# Designing a minibinder against Cse2/CasB

A protein surface that mixes charged groups with exposed hydrocarbon poses a double problem. A binder has to cover the nonpolar patches while compensating the polar groups around them for the water they lose. The site considered here was of this kind, with aromatic rings, glutamates, lysines and open loop backbone lying close together. It belonged to the type I-E CRISPR-associated protein Cse2/CasB from Bacillota.

Target sequence: MSGESNVKMYSVTKRILIRLSKQQSTPAGKAMLARLRYSVGKPISEAKEAWPILFENVPENFLSQYEDPSYEEIAILTAIQLYALYQQGMSHNVFDDKAKKFQNIGYSLKSIRTGVDTAAVDRRFNTMITATTFEELVHHLRQLITLLKSKAPETKIDFARLATDLYWFLRDYQETVRLNWARQYYKHSSEEEAKNDN

Starting binder, 87 residues: SDAERRERLLAEAQQIVREAEALGPFGFTDDLHARQMAVNEELVKLPDPPEGKEVSEKSFHAHRQLYRLRKKSRKARAAAAGEPFDD

The two are predicted to dock like this:
Amino acid sequence: MSGESNVKMYSVTKRILIRLSKQQSTPAGKAMLARLRYSVGKPISEAKEAWPILFENVPENFLSQYEDPSYEEIAILTAIQLYALYQQGMSHNVFDDKAKKFQNIGYSLKSIRTGVDTAAVDRRFNTMITATTFEELVHHLRQLITLLKSKAPETKIDFARLATDLYWFLRDYQETVRLNWARQYYKHSSEEEAKNDN
Amino acid sequence: SDAERRERLLAEAQQIVREAEALGPFGFTDDLHARQMAVNEELVKLPDPPEGKEVSEKSFHAHRQLYRLRKKSRKARAAAAGEPFDD
Repeated sequence: MSGESNVKMYSVTKRILIRLSKQQSTPAGKAMLARLRYSVGKPISEAKEAWPILFENVPENFLSQYEDPSYEEIAILTAIQLYALYQQGMSHNVFDDKAKKFQNIGYSLKSIRTGVDTAAVDRRFNTMITATTFEELVHHLRQLITLLKSKAPETKIDFARLATDLYWFLRDYQETVRLNWARQYYKHSSEEEAKNDN
Repeated sequence: SDAERRERLLAEAQQIVREAEALGPFGFTDDLHARQMAVNEELVKLPDPPEGKEVSEKSFHAHRQLYRLRKKSRKARAAAAGEPFDD
């Protein structure tokens, strides 16, 4: 995966999310978030409410001259839609703008693994990462984000990392993305390791 | 009908693209931008088309080109004025 493309995807998406989070209490910001939420689950060609938000905020070279949507456009739109969905009704900013590189969506979703029996939530996570199409992946990811909101609402998500990971999933690096997400989802914390050793 | 409104809005978006291209590198005028915003505002009021996948794809492409052409025009104007442009 190209380091230059990672930096561009991450920085562009982060900039959009910071703008959205700074405006979220204003009437204009609330309208933008509502349009993003309404467009969740639509193909990009049908998400007309979100087009001004997406197109105004990405660099010109992310806007394809060819009829098909670019992977950049799809990945960024999907990430900011999921941000708007997760942010709704929350009293804090849900975007983790200080996350380390390893703190991907799998790291955040780990918070749904409460208690000693995690088989049901792990099955849902495994269903998501074994998806063979982008549409299947996003369908299950949306459900897991909704579950995270219910079970661990204080958990922040690095949605800029999510956009970057979705871009590489679209670029046929699916196995790398799956392994990176699973590595963090199943990782035992240092505190958990110390407790289990005792 | 909603279908006829969608076709008119698509045709207007495509017409704005043609006018901007014909006017050259500085051609995305404030008048074209105002027309673009009016088309955007009307389009988001329409319900999702049950049958209109091809129209939706053409609308997506046309609207994307409007934003792309406007960004190009703003870059060109900033460069001519010796000013930075935040893309």

All structures and outcomes were computed rather than measured, with each change in binding reflecting how a structure prediction model rated the interface. Each step made one or more substitutions in the parent sequence, meaning the best binder up to that point, and was compared with it.

## 1. Leu46Val

Leu46Val, in the loop after the binder's second helix, left predicted affinity about the same. Leucine and valine both hydrogen bonded to target Lys48 through their backbone, which probably explained why the side chain mattered little. The parent sequence was kept.

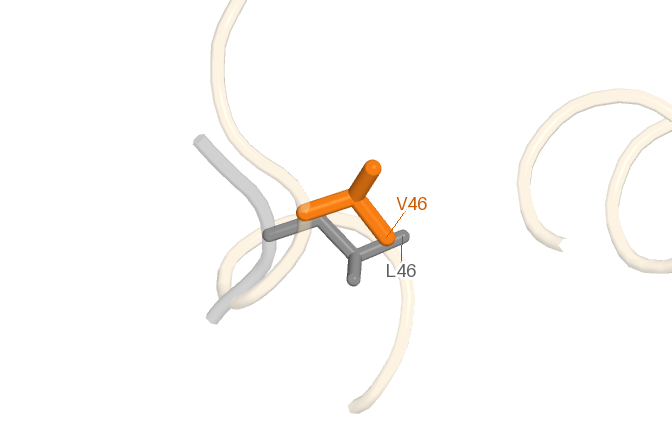
Leu46Val is shown with the old side chain gray and the new one orange; target residues are blue in the close-ups, though none is near enough to appear here. Throughout, dashed lines are the polar contacts of just the one model drawn; some don't hold up in repeat predictions, and the text doesn't count them.

## 2. Arg64Thr

With Arg64Thr, in the binder's third helix, predicted affinity decreased. Arginine had lain against target Phe55, Leu63 and Ser64, formed a salt bridge with Glu73, and hydrogen bonded to the backbone of Ser64, Tyr66, Glu67 and Asp68. Threonine retained only the packing against Leu63 and Ser64, apparently being too short to reach the polar partners. It was not carried forward.

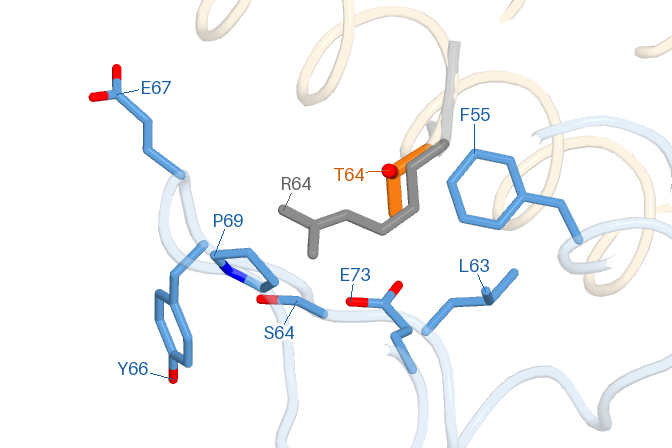
Arg64Thr is shown with target Phe55, Leu63, Ser64, Tyr66, Glu67, Pro69 and Glu73.

## 3. Arg64Lys

Arg64Lys made the binder about as likely to bind as before, by the model. Lysine preserved the salt bridge to target Glu73, the packing against Phe55 and Leu63, and the hydrogen bonds to the backbone of Ser64 and Tyr66, although those to Glu67 and Asp68 disappeared. A long chain with a positive tip thus seemed sufficient. Arginine stayed.

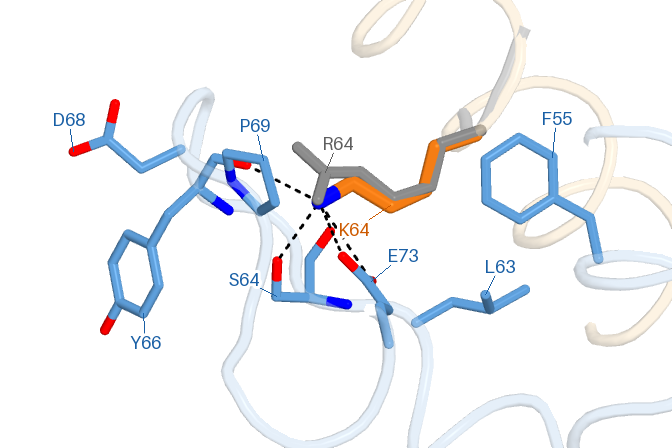
Arg64Lys appears among target Phe55, Leu63, Ser64, Tyr66, Asp68, Pro69 and Glu73.

## 4. Asp48Ile

The loop substitution Asp48Ile caused a large decrease in predicted affinity. Aspartate had formed salt bridges with target Lys42 and Lys48, whereas isoleucine merely rested against Glu46. Binder Glu57 also came close to the like charge of target Asp68. Leaving the lysines without their polar partner was a plausible cost, and the variant was discarded.

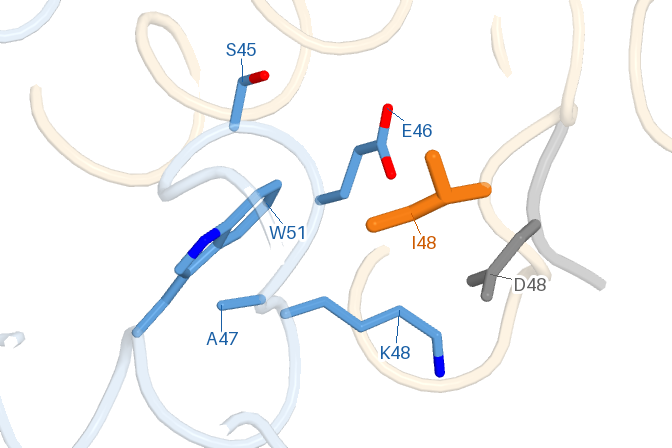
Asp48Ile is shown with the old binder laid onto the new pose, beside target Ser45, Glu46, Ala47, Lys48 and Trp51.

## 5. Asp48Asn

Predicted affinity held steady with Asp48Asn. The salt bridges were lost again, but asparagine hydrogen bonded to target Lys48 and to the backbone of Glu46. Set beside isoleucine, this suggested that the position needed a small polar group more than a full negative charge. The parent sequence retained aspartate.

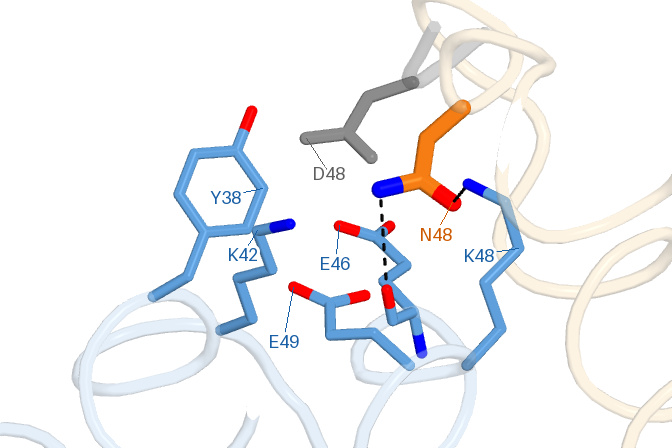
Asp48Asn is drawn with target Tyr38, Lys42, Glu46, Lys48 and Glu49.

## 6. Arg68Ser

Arg68Ser, in the third helix, had no appreciable effect on predicted affinity. Arginine had stretched across target Glu60, Leu63 and Gln65, while serine simply hydrogen bonded to Glu60. Binder Lys72 gained a salt bridge to that glutamate, perhaps offsetting the lost packing. The substitution was not adopted.

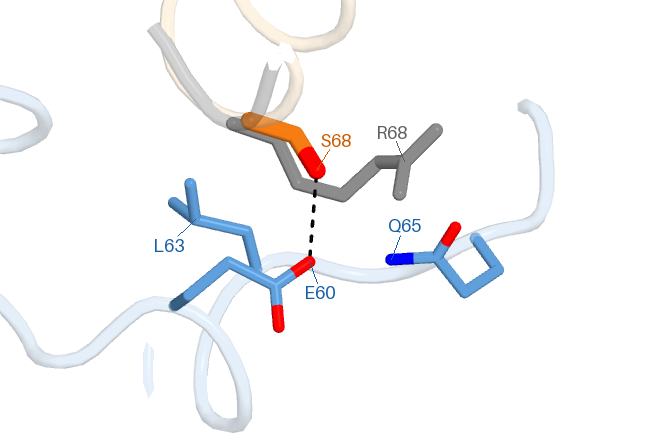
Arg68Ser is shown beside target Glu60, Leu63 and Gln65.

## 7. Leu43Arg/Asp86Met

The pair Leu43Arg/Asp86Met left the design neither more nor less likely to bind, by the model. In the second helix, Leu43 had touched target Lys48 and Trp51. Arginine maintained the Trp51 contact, as its long hydrocarbon stem might allow, and added hydrogen bonding to Lys48. In the binder's tail, methionine gave up the aspartate's salt bridge to target Arg15 and found no lasting partner. The effects could have been small or could have cancelled, and neither substitution was kept.

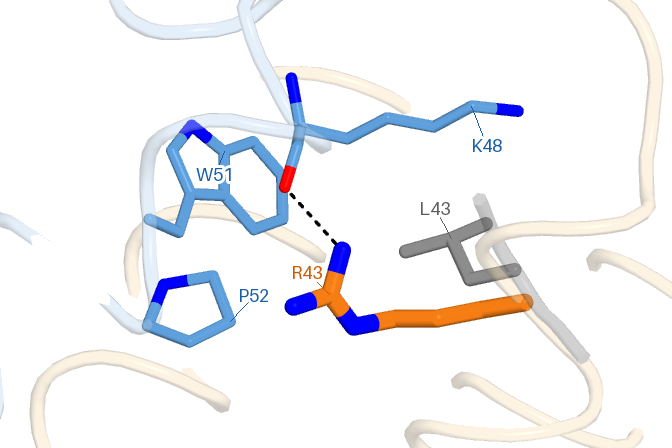
Leu43Arg appears with target Lys48, Trp51 and Pro52.

## 8. Arg70Leu

After Arg70Leu, in the third helix, predicted affinity was essentially unchanged. Arginine's salt bridge to target Glu56 gave way to a glancing contact, so that bridge appeared dispensable. Elsewhere, binder Arg68 replaced Lys75 in pairing with target Glu60, and binder Asn40 met target Pro52. The parent sequence stood.

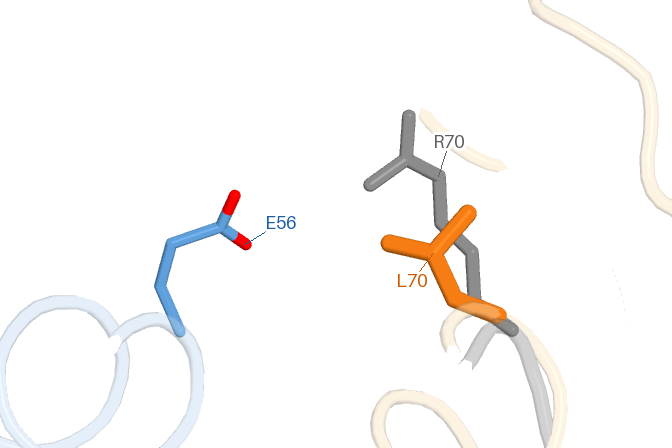
Arg70Leu is shown next to target Glu56.

## 9. Arg70Phe

Arg70Phe made the binder far less likely to bind, by the model, and was dropped. Phenylalanine lost the bridge to target Glu56 and made no stable contact of its own. Leucine had lost the same bridge, however, with the same rearrangements elsewhere. The rigid ring may have been harder to accommodate, but the contacts did not explain the difference.

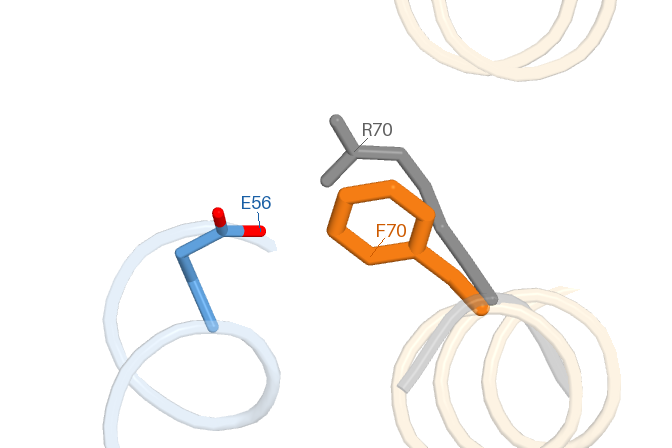
Arg70Phe is shown next to target Glu56.

## 10. Lys71Met

Lys71Met, also in the third helix, produced no clear shift in predicted affinity. Lysine had donated hydrogen bonds to the backbone of target Phe55, Glu56 and Val58 and lain along Glu56, Glu60 and Leu63. Methionine kept only the Glu60 contact. New salt bridges from binder Arg68 and Lys72 to target Glu60 may have compensated, a reminder that a well-connected residue need not be irreplaceable. Lysine was retained.

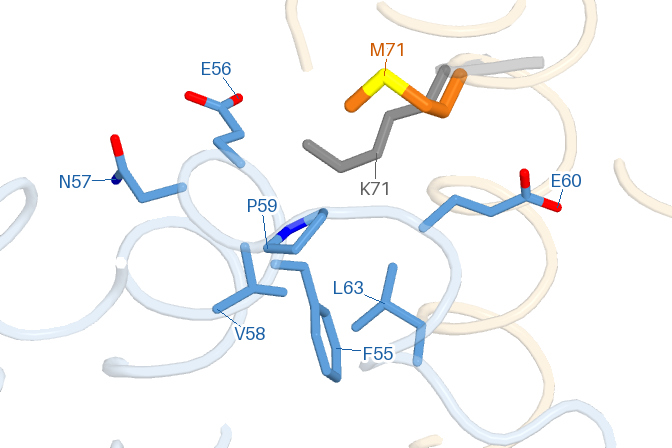
Lys71Met is drawn with target Phe55 through Glu60 and Leu63.

## 11. Ser59Met

With Ser59Met, early in the third helix, predicted affinity stayed level. Both side chains sat against target Trp51, and the larger methionine reached no additional partner. Extra hydrocarbon seemed to offer little here, and serine remained.

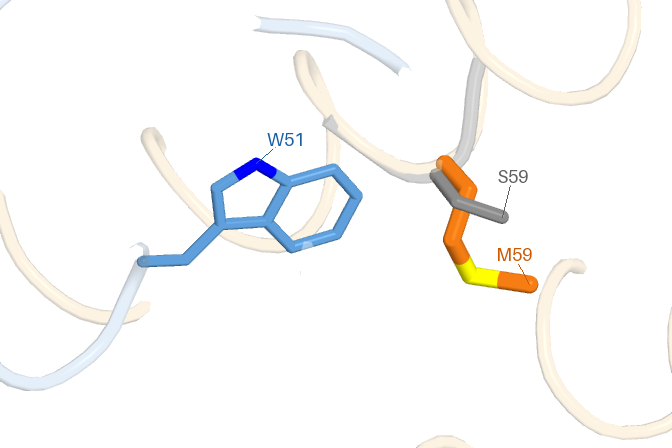
Ser59Met appears beside target Trp51.

## 12. Phe60Lys/Asp87Leu

Phe60Lys/Asp87Leu decreased predicted affinity sharply and was rejected. In the third helix, Phe60 had nestled among target Ile44, Ser45, Trp51, Phe55 and Pro69. The binder's terminal Asp87 had touched target Pro59 and hydrogen bonded with Arg15 and Glu60. The model could not place the variant with confidence, so its contacts were unknown. Putting a charge into a largely nonpolar patch was a likely cause, although the two substitutions were not separated.

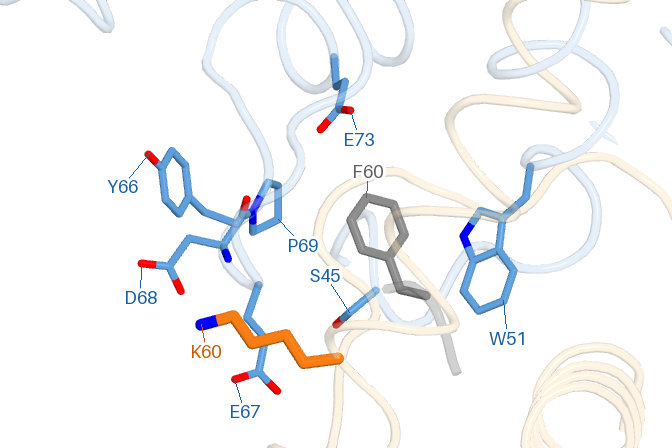
Phe60Lys is shown with the variant laid onto the earlier design's pose, near target Ser45, Trp51, Tyr66 through Pro69, and Glu73.

## 13. Lys71Val/Asp87Tyr

A binder carrying Lys71Val/Asp87Tyr was less likely to bind, by the model. Valine, like methionine earlier, lost lysine's hydrogen bonds and touched only target Glu60. Tyrosine exchanged the terminal residue's hydrogen bonds for packing against target Arg15, Val58 and Pro59. Removing polar contacts at both positions may have been too much, or the branched valine may have suited the helix poorly. Neither substitution could be blamed alone, and neither was kept.

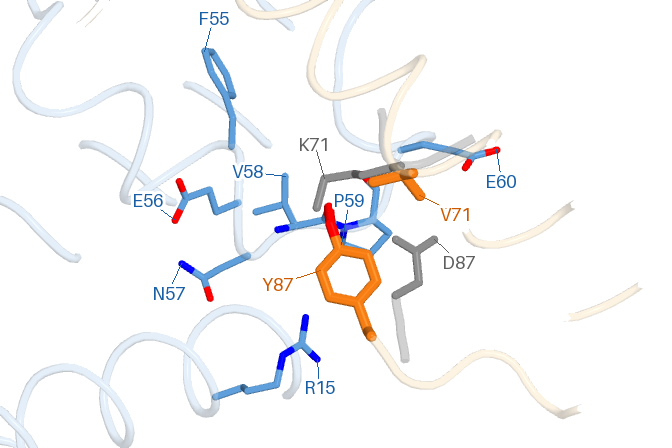
Lys71Val/Asp87Tyr is drawn with target Arg15 and Phe55 through Glu60.

## 14. Lys58Asn/Arg74Leu

Lys58Asn/Arg74Leu made little difference to predicted affinity. These third-helix residues had only grazed target Glu67 and Glu56, respectively, and their replacements made no persistent contact. There was probably little to lose at the rim of the interface, and the parent sequence was unchanged.

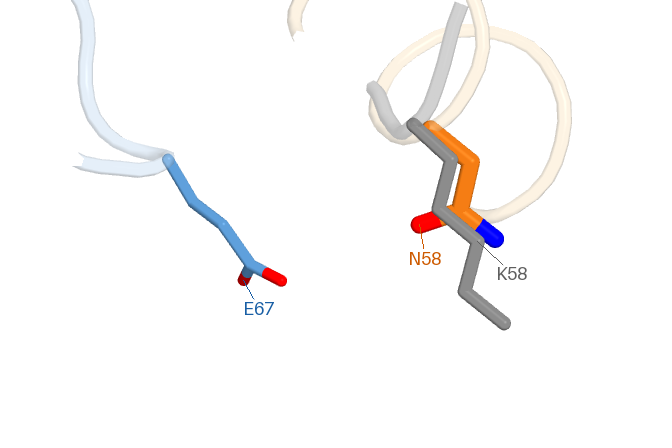
Lys58Asn is shown near target Glu67.

## 15. Lys72Arg

With Lys72Arg, in the third helix, predicted affinity increased. Lysine had only leaned against target Glu60, whereas arginine kept that contact and added a salt bridge. Its longer reach and broad guanidinium group probably suited the carboxylate better. Binder His61 also gained contact with target Gln65. This variant became the parent sequence.

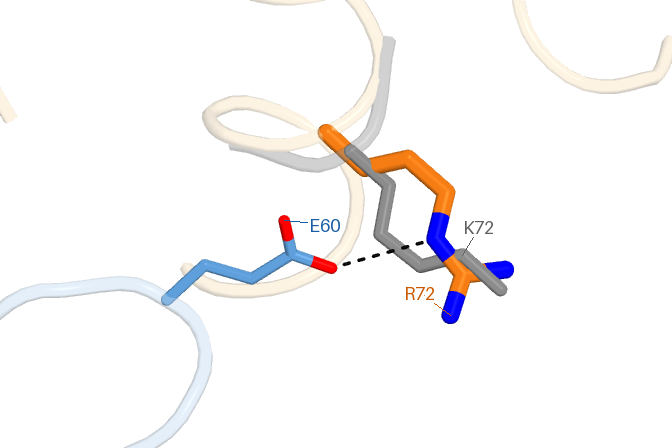
Lys72Arg is shown beside target Glu60.

## 16. Gln36Met/Glu57Arg

Gln36Met/Glu57Arg made the binder more likely to bind than its new parent, by the model. Position 36, in the second helix, had no regular target contact before or after. At position 57, in the third helix, glutamate had brushed target Ser45, and arginine also skimmed Glu67 and Asp68. Reversing the charge near this acidic loop may have helped even without a salt bridge.

Elsewhere, binder Asn40 gained a hydrogen bond to the backbone of target Lys48 and contact with Pro52, while binder Arg68 formed a salt bridge with target Glu60. Some contacts were lost, including a hydrogen bond from binder His61 to the backbone of target Tyr66. Credit could not be assigned to either substitution, and both entered the parent sequence.

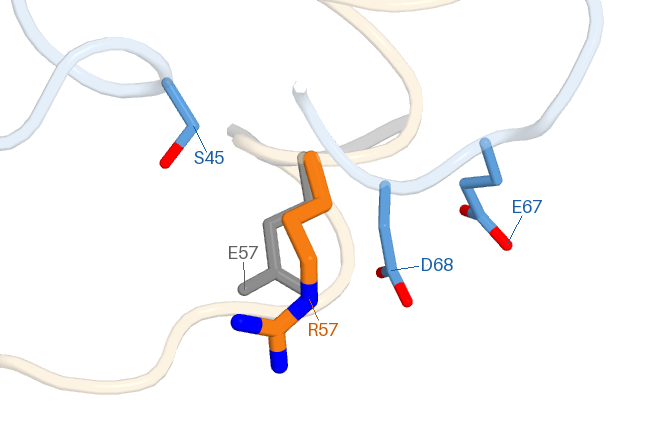
Glu57Arg appears with target Ser45, Glu67 and Asp68.

## 17. Arg68Leu

Predicted affinity scarcely moved with Arg68Leu. Leucine gave up the salt bridge to target Glu60 and the hydrogen bond to the backbone of Leu63, but covered Glu60, Leu63 and Gln65. Together with the earlier serine result, this pointed to a position that accepted either polar contact or packing. Arginine remained.

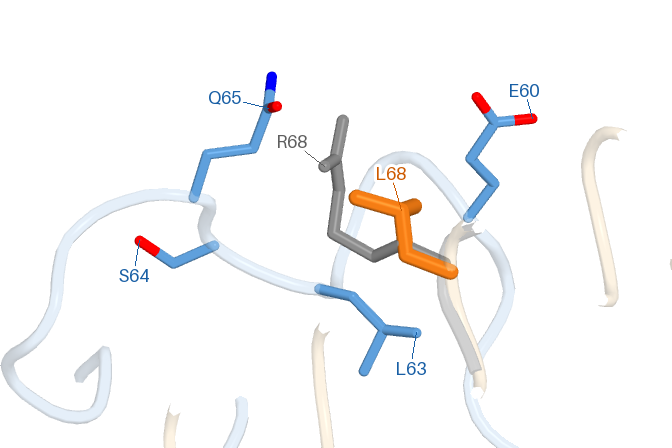
Arg68Leu is drawn with target Glu60, Leu63, Ser64 and Gln65.

## 18. Arg64Val

Arg64Val lowered predicted affinity and was not retained. Valine still touched target Phe55 and Leu63, but lost the salt bridge to Glu73 and the hydrogen bonds to the loop backbone. Its resemblance to threonine, and its contrast with lysine, supported the inference that this position needed reach and a positive tip.

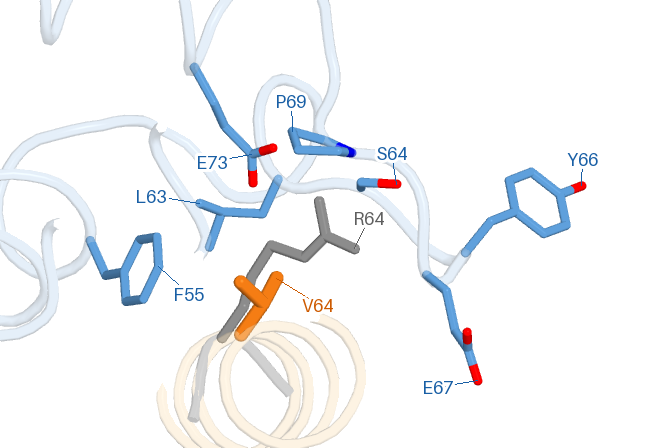
Arg64Val is shown with target Phe55, Leu63, Ser64, Tyr66, Glu67, Pro69 and Glu73.

## What the target asked of a binder

The best design was that of step 16, carrying Gln36Met/Glu57Arg/Lys72Arg. Its predicted affinity was far higher than that of the start, and its interface was modelled with confidence.

Final sequence: SDAERRERLLAEAQQIVREAEALGPFGFTDDLHARMMAVNEELVKLPDPPEGKEVSRKSFHAHRQLYRLRKRSRKARAAAAGEPFDD

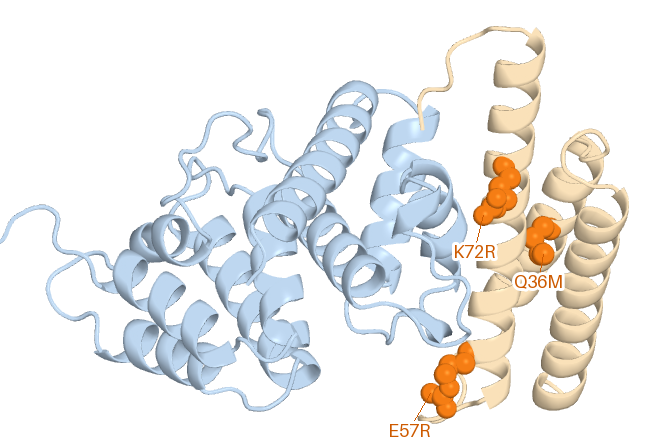
The whole final complex is shown with the target pale blue, the binder pale orange, and the side chains that differ from the start as orange spheres.

The binder's third helix carried most of the modelled interface. Binder Phe60, His63 and Tyr67, with Leu43 from the second helix, covered the nonpolar patch around target Trp51, Pro52 and Phe55. Around this core, the predictions favored a long, positive side chain at binder position 64 to reach target Glu73 and the nearby loop backbone, and a small polar one, aspartate or asparagine, at position 48 facing target Lys48. They preferred arginine to lysine at position 72, beside target Glu60, and favored methionine at 36 together with arginine at 57. Binder positions 46, 59 and 68 tolerated the replacements tried.

The predictions argued against short, branched residues at binder position 64, isoleucine at 48 and phenylalanine at 70. On the less certain evidence of paired substitutions, they also favored keeping the aromatic ring at 60 and not removing the polar contacts of 71 and 87 together.